# Mutational analysis of a nanobody designed against a Suillus I9 domain protein

An isoleucine in a loop of the target sat where the nanobody's CDR1, CDR2 and framework came together. The target was an inhibitor I9 domain-containing protein from Suillus, possibly represented here by a single domain. All structures and binding outcomes were computational estimates, and none was measured.

Target sequence: MPKFIVSLQSGADYEATTREIKKQGGSIVDDSMKIIGMITVQMSDEGASSLKSLSSDIISVEPDQEVTIQAA

Starting nanobody: EVQLVESGGGLVQPGGSLTLSCAASGFALSDFTNAWYRQAPGKKRELVAGIYRDGATAYADSVKGRFTISRDNAKNSVYLQMNSLRAEDTAVYYCAAIIIDEVLRRLVKYWGQGTLVTVSS

Backbone model:
Amino acid sequence: MPKFIVSLQSGADYEATTREIKKQGGSIVDDSMKIIGMITVQMSDEGASSLKSLSSDIISVEPDQEVTIQAA
Amino acid sequence: EVQLVESGGGLVQPGGSLTLSCAASGFALSDFTNAWYRQAPGKKRELVAGIYRDGATAYADSVKGRFTISRDNAKNSVYLQMNSLRAEDTAVYYCAAIIIDEVLRRLVKYWGQGTLVTVSS
Repeated sequence: MPKFIVSLQSGADYEATTREIKKQGGSIVDDSMKIIGMITVQMSDEGASSLKSLSSDIISVEPDQEVTIQAA
Repeated sequence: EVQLVESGGGLVQPGGSLTLSCAASGFALSDFTNAWYRQAPGKKRELVAGIYRDGATAYADSVKGRFTISRDNAKNSVYLQMNSLRAEDTAVYYCAAIIIDEVLRRLVKYWGQGTLVTVSS
């Protein structure tokens, strides 16, 4: 199952949001950035595409891809 | 040429205070979520404080009430005020600027070089 980065608004209800993700068949696989509103979930493409319409706290759902740049 | 430069690290006694600074050039910090991470010897890098683009702040439980993140947009800088320091706060501290790039559909992180904080008892 693919992974996605879910971006949340400041002040988002994390528990309610993770319950909705689980209802859509997803699981939380990385919450190390949750205090800045970013969590990694594993779920189907279909489940992920519906998340924004199901939660007003979700800003974006994008593929779990990261580019890290060492700024001098 | 994008730069993030941390400063302010050093040796401090338990219970002491220290202010870390992070100056950015080549981009505006306010367009990003800004964060402080730390990495202690033998441990993974961990997120300790963040400031959202809208100015909201958040903290790891281990530093709540002791650390304060702030941003000065005019100086294009982010700060970490560390109070009531403990031995377990000893780490290299890194400044990061983080954004979801909508065009490339991926997370982008810029990292600084790190500044060492040693809390010696």

Residues were numbered sequentially along each chain, without an antibody numbering scheme. The isoleucine, Ile36, belonged to a target loop running from Ser32 to Gly37. Nearby, the target's C-terminal strand paired with the backbone of binder Leu107, Lys109 and Trp111. Each variant was compared with the parent sequence, meaning the best design at that point.

## 1. L107I

Computed binding went down with L107I in CDR3. Leucine had rested against target Ile5 and Glu66 while its backbone hydrogen-bonded to Gln65 and Val67. Isoleucine kept the backbone bonds and the Glu66 contact but lost Ile5, and binder Gln3 lost contact with target Ala72. Branching closer to the backbone probably gave the side chain a less suitable shape for this site.

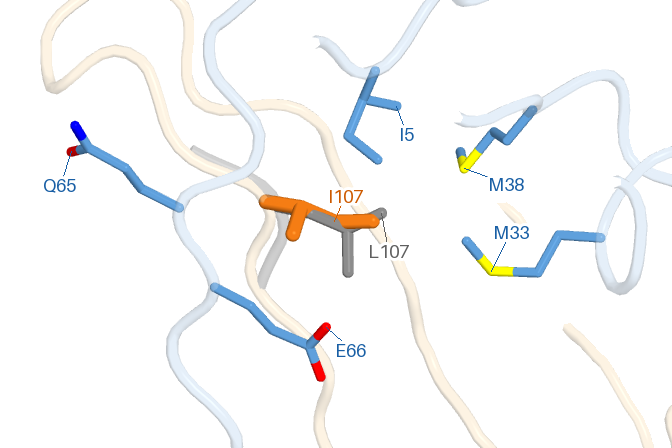
L107I with the old side chain in gray, the new one in orange and target Ile5, Met33, Met38, Gln65 and Glu66 in blue. Throughout, dashed lines are the polar contacts of just the one model drawn; only those that persist from model to model count as bonds in the text.

## 2. R105L

The CDR3 mutation R105L lowered predicted affinity. Arginine had lain against target Glu62 and Pro63 and formed a salt bridge with the glutamate. Leucine, shorter and uncharged, only grazed these residues and Gln65. Losing the charge pair and most of the packing was the likely cause.

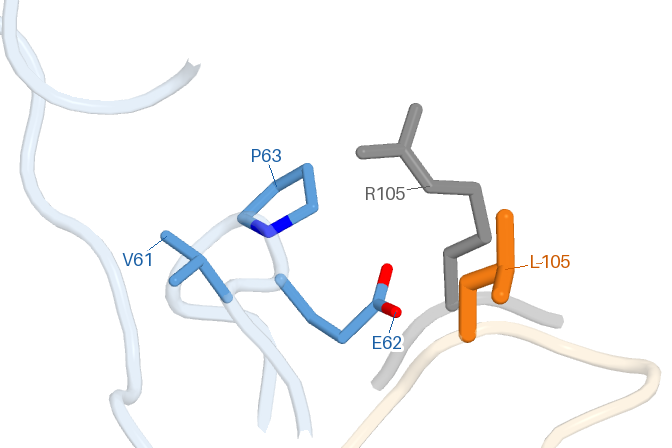
R105L beside target Val61, Glu62 and Pro63.

## 3. Y52N

Predicted affinity was far lower with Y52N in CDR2. Tyrosine had packed against target Ser10, Ile36 and Gly37 and hydrogen-bonded to the backbone of Ile35 and Gly37. The variant could not be placed reliably, so its contacts were unknown. Asparagine can form hydrogen bonds, but it probably lacked the reach and surface of the aromatic side chain.

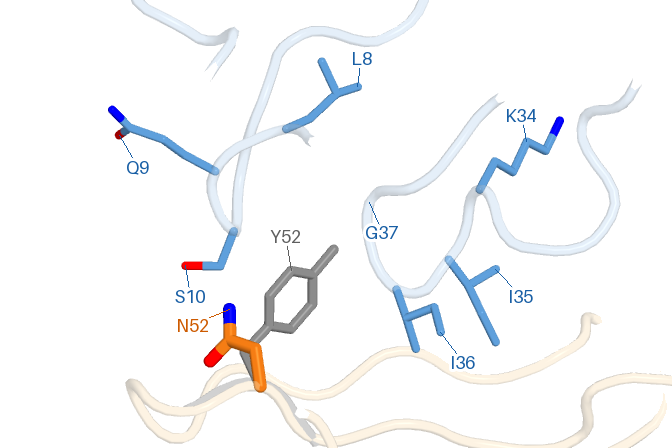
Y52N laid onto the parent's pose, with target Leu8 to Ser10 and Lys34 to Gly37.

## 4. D54T

D54T, also in CDR2, reduced computed binding. Aspartate had formed a hydrogen bond with target Ser10, whereas threonine made only marginal contact with it. A carboxylate is a good acceptor for a serine hydroxyl, and the shorter threonine may have been unable to reproduce that geometry.

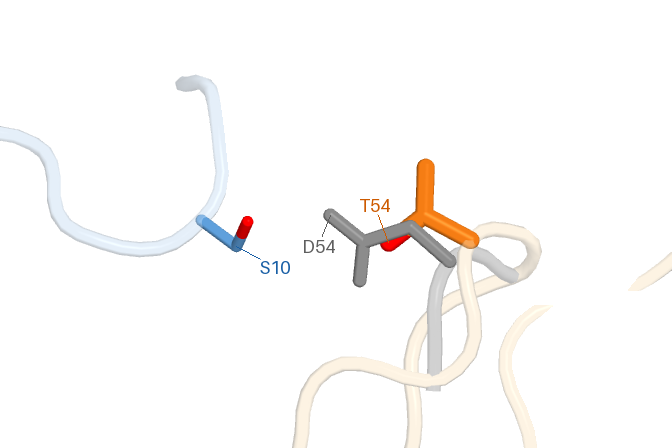
D54T next to target Ser10.

## 5. R106H

Computed binding was essentially unchanged by R106H in CDR3, and the parent sequence was retained. Histidine lay against target Gln65 and Val67, as arginine had. Arginine had made no salt bridge here, which may explain why a mostly neutral residue could stand in for it.

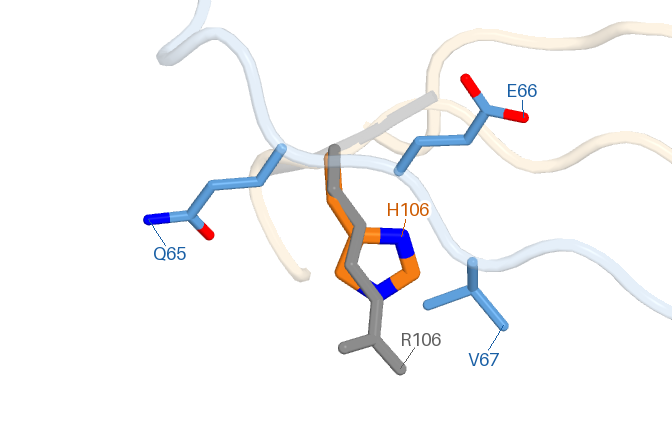
R106H alongside target Gln65, Glu66 and Val67.

## 6. R105W

With R105W in CDR3, computed binding fell sharply. No dependable bound arrangement emerged for comparison with arginine's contacts at target Glu62 and Pro63. Tryptophan cannot form the salt bridge, and its rigid bulk may also have been hard to accommodate.

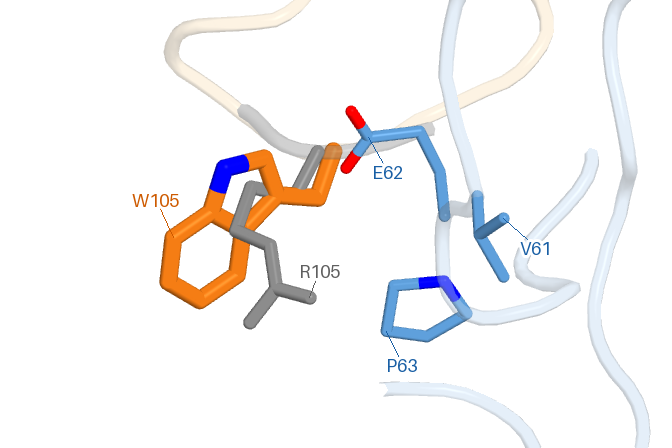
R105W with target Val61, Glu62 and Pro63.

## 7. R105Y

The R105Y variant had lower predicted affinity than the parent sequence. Tyrosine preserved the packing against target Glu62 and Pro63, but the salt bridge was gone. This suggested that covering the same surface was insufficient and that arginine's charge contributed in its own right.

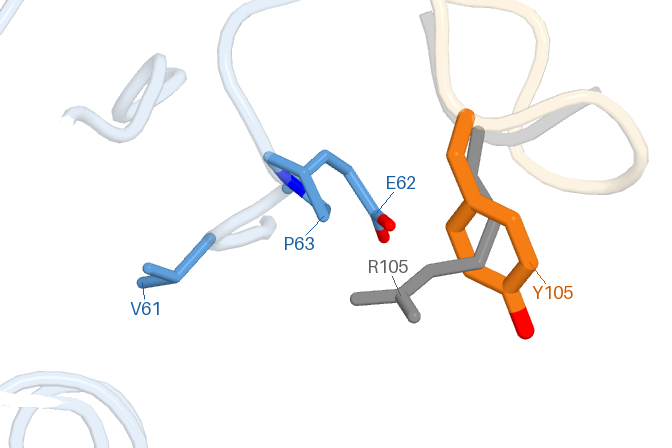
R105Y near target Val61, Glu62 and Pro63.

## 8. V108I

Computed binding went up with V108I in CDR3, and this variant became the parent sequence. Valine had only brushed target Val67 and Ile69, and isoleucine brushed Val67 alone, so the contacts did not explain the gain. Both residues suit an extended strand, and the added carbon might have improved packing within the binder.

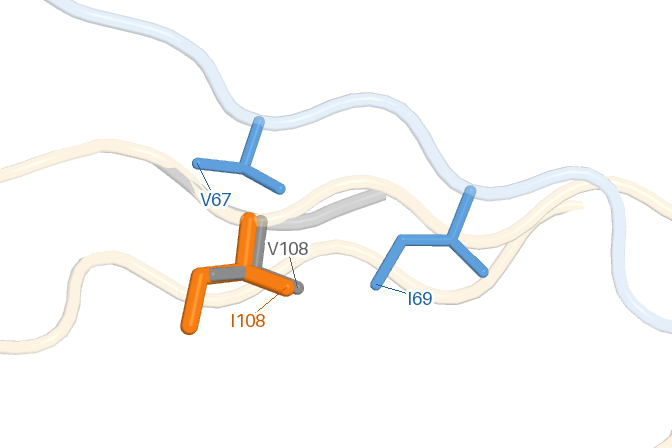
V108I beside target Val67 and Ile69.

## 9. K109E

The CDR3 charge reversal K109E gave a much lower predicted affinity. The backbone hydrogen bonds to target Val67 and Ile69 survived, but lysine's salt bridge with Glu66 did not. Placing an acid near that glutamate probably turned attraction into repulsion. Elsewhere, binder Ile98 gained contact with target Met33, and binder Glu102 no longer lay close to target Glu62, but these shifts evidently did not compensate.

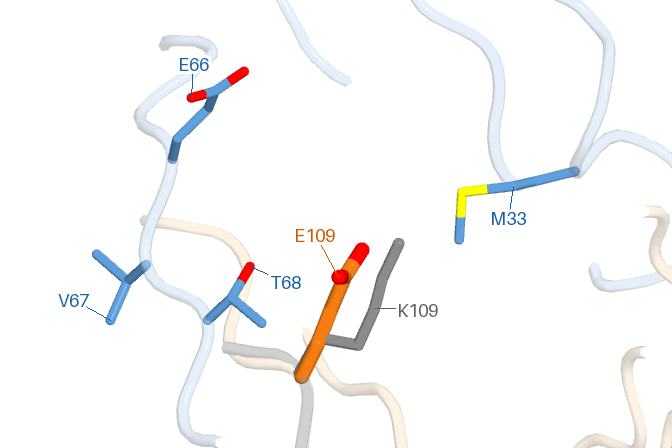
K109E with target Met33, Glu66, Val67 and Thr68.

## 10. G50L

G50L in CDR2 caused a large drop in computed binding. Glycine had been in faint contact with target Ile35 and Ile36, and the leucine variant yielded no trustworthy pose. One plausible reading was that the absence of a side chain left room for the target loop, which leucine would obstruct.

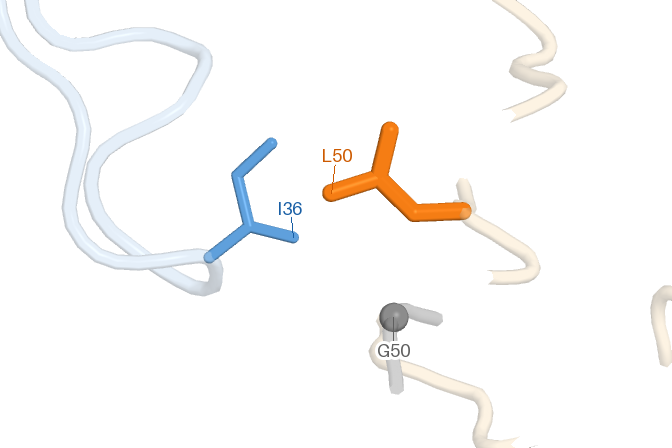
G50L next to target Ile36.

## 11. R105F

Predicted affinity was much lower after the CDR3 mutation R105F. Phenylalanine touched target Glu62 but lost arginine's salt bridge and its packing against Pro63, while binder Lys109 gained contact with target Met33. Every replacement at position 105 had removed the positive charge, the likeliest shared cause. The contacts did not firmly explain why the penalties differed in size.

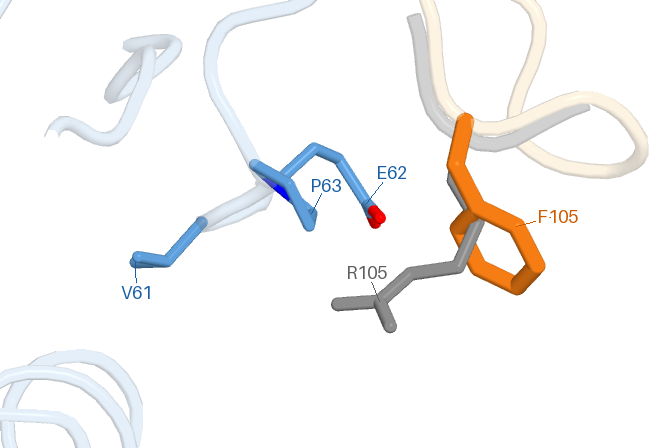
R105F alongside target Val61, Glu62 and Pro63.

## 12. Y110R

Computed binding went down steeply with Y110R at the end of CDR3. Tyrosine had covered target Ile69 and Ala71, whereas arginine kept only Ile69. Binder Leu4 also lost target Ala71, binder Leu107 lost target Ile5, and binder Glu102 was no longer near target Glu62. An aromatic ring probably suited this nonpolar stretch better than a flexible, charged chain and may have steadied the surrounding packing.

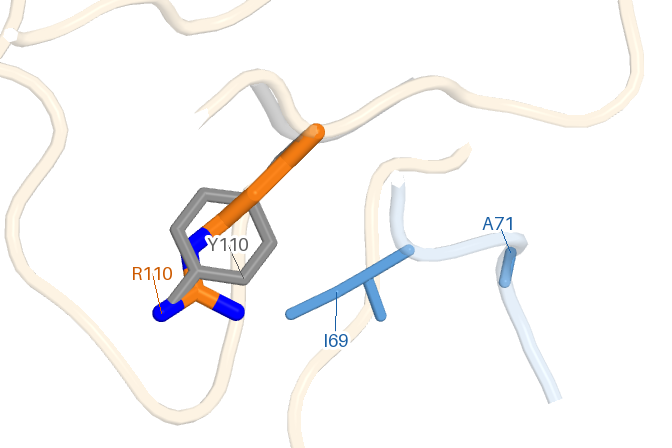
Y110R with target Ile69 and Ala71.

## 13. Y52L

The CDR2 variant Y52L showed far lower predicted affinity. Leucine still met target Ser10 and Ile36, but it gave up tyrosine's packing against Ile35 and Gly37 and the hydrogen bonds to their backbone. Together with Y52N, this suggested that neither a small polar group nor a purely hydrophobic one could replace tyrosine's combination of ring and hydroxyl.

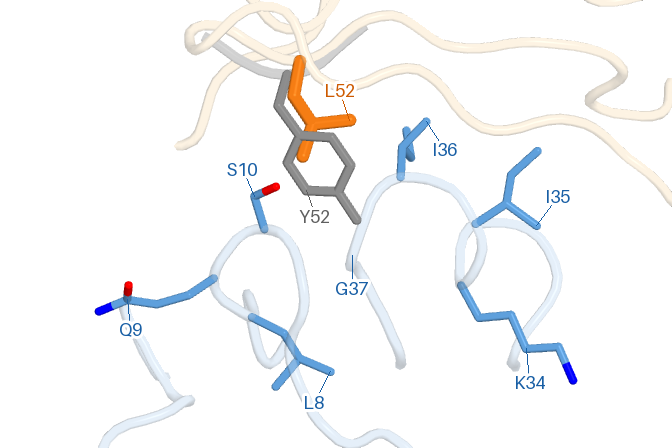
Y52L among target Leu8 to Ser10 and Lys34 to Gly37.

## 14. E102T

Predicted affinity was higher with E102T in CDR3, and the parent sequence became V108I+E102T. The binder's glutamate had sat close to target Glu62, bringing like charges together. Threonine packed against the same residue without carrying a charge. Relief of repulsion was the probable explanation, perhaps helped by the new contact.

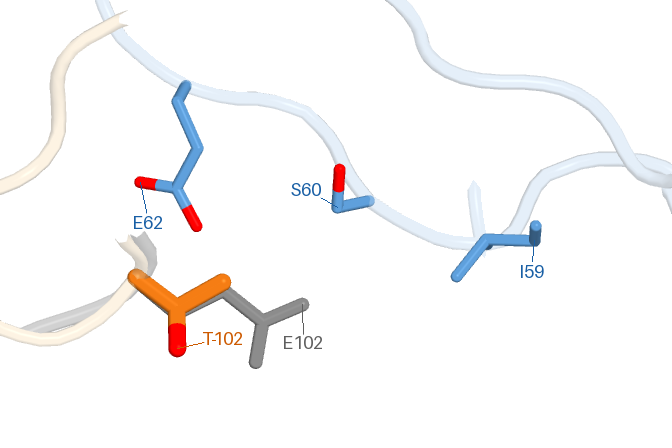
E102T near target Ile59, Ser60 and Glu62.

## 15. A58G

A58G in CDR2 raised computed binding and was carried forward, giving the parent sequence V108I+E102T+A58G. Alanine had packed against target Ile35, which glycine hardly reached. Binder Tyr52 lost its hydrogen bond to the Ile35 backbone, while binder Lys109 gained packing against target Glu66. These mixed changes did not clearly account for the gain, although removing the methyl group may have let the binder settle differently.

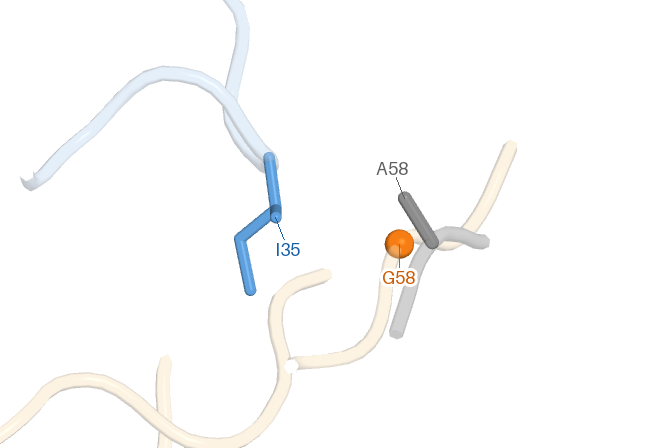
A58G beside target Ile35.

## 16. R106Y

Computed binding declined with R106Y in CDR3. Tyrosine retained arginine's contacts with target Gln65 and Val67, but the end of the target strand changed partners. Target Ala71 lost its backbone hydrogen bond with binder Leu4 and its contact with binder Tyr110, while target Ala72 gained a backbone bond with binder Val2 and a contact with binder Gln3. Since histidine had been tolerated, this rearrangement seemed a likelier cause than loss of charge.

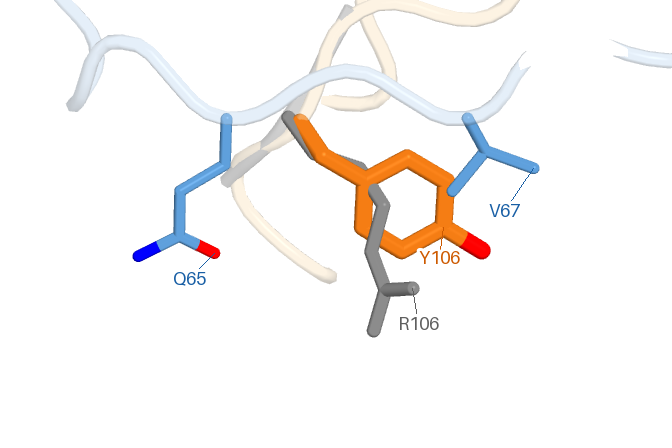
R106Y with target Gln65 and Val67.

## 17. Y59D

Y59D in CDR2 left predicted affinity about the same and was not adopted. Tyrosine and aspartate each made only glancing contact with target Ile35. Tolerance of so large a chemical change suggested that this side chain contributed little to the interface.

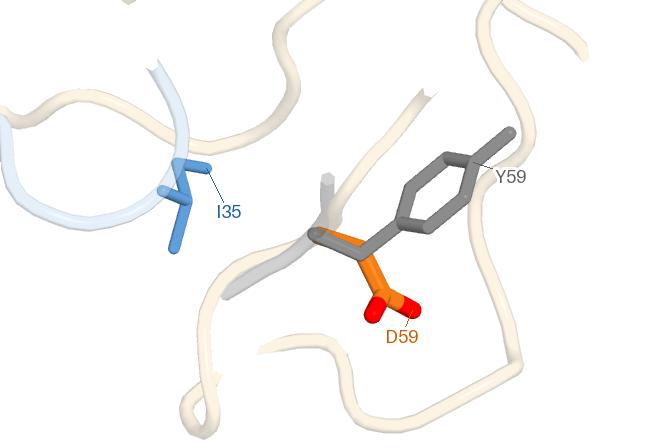
Y59D near target Ile35.

## 18. L107Y

The CDR3 mutation L107Y sent computed binding far down. Tyrosine kept leucine's backbone pairing and its contacts with target Ile5 and Glu66, and it added packing against Gln65 and a hydrogen bond to Glu66. Binder Ile100 also gained contact with target Met38.

However, binder Arg105 and Lys109 lost their packing against target Glu62 and Glu66, respectively, and binder Leu4 lost its backbone bond to target Ala71. The larger ring may have made its local contacts at the expense of the wider fit. As with L107I, the result pointed to a preference for leucine's size and shape.

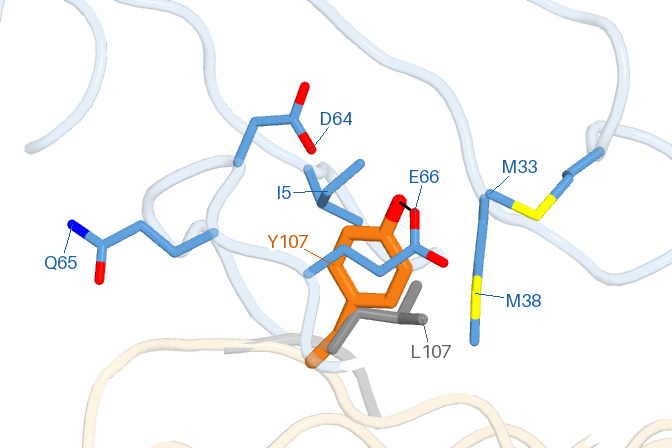
L107Y among target Ile5, Met33, Met38 and Asp64 to Glu66.

## Final design

The best design was V108I+E102T+A58G. Its predicted affinity was far higher than that of the starting nanobody, and its interface was modelled with confidence.

Final sequence: EVQLVESGGGLVQPGGSLTLSCAASGFALSDFTNAWYRQAPGKKRELVAGIYRDGATGYADSVKGRFTISRDNAKNSVYLQMNSLRAEDTAVYYCAAIIIDTVLRRLIKYWGQGTLVTVSS

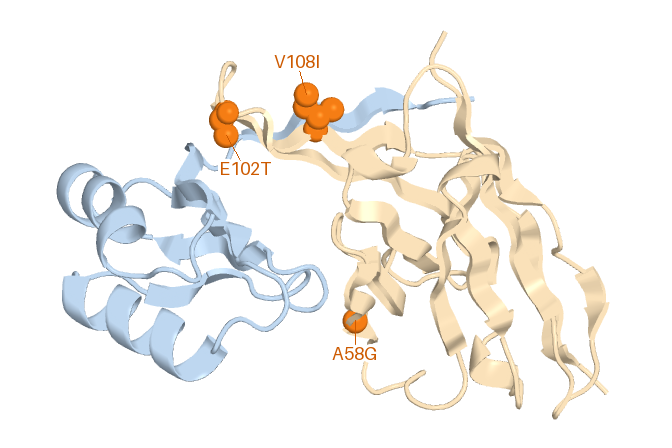
The whole final complex, with the target in pale blue, the binder in pale orange and the mutated residues of V108I+E102T+A58G as orange spheres.

## What the predictions favored

The modelled interface rested on backbone pairing of binder Leu107, Lys109 and Trp111 with the target strand from Gln65 to Ala71. Pairing alone was insufficient, since several variants kept their backbone bonds and still lost computed binding. The predictions favored leucine at binder position 107 against target Ile5, isoleucine over valine at 108, and tyrosine over arginine at 110 against target Ile69 and Ala71.

Around the target's acidic residues, they favored complementary charge, with binder Arg105 facing Glu62, binder Lys109 facing Glu66, and a neutral threonine at binder position 102. At the target's Ile35 to Gly37 loop and nearby Ser10, they favored the ring and hydroxyl of binder Tyr52, a hydrogen-bonding aspartate at 54, and glycine at 50 and 58. Binder position 59 tolerated aspartate, and 106 tolerated histidine but not tyrosine.

The features to avoid in the binder, according to these predictions, were acidic side chains near target Glu62 or Glu66, uncharged replacements for Arg105, loss of the tyrosines at 52 and 110, and added bulk at 50 or 107.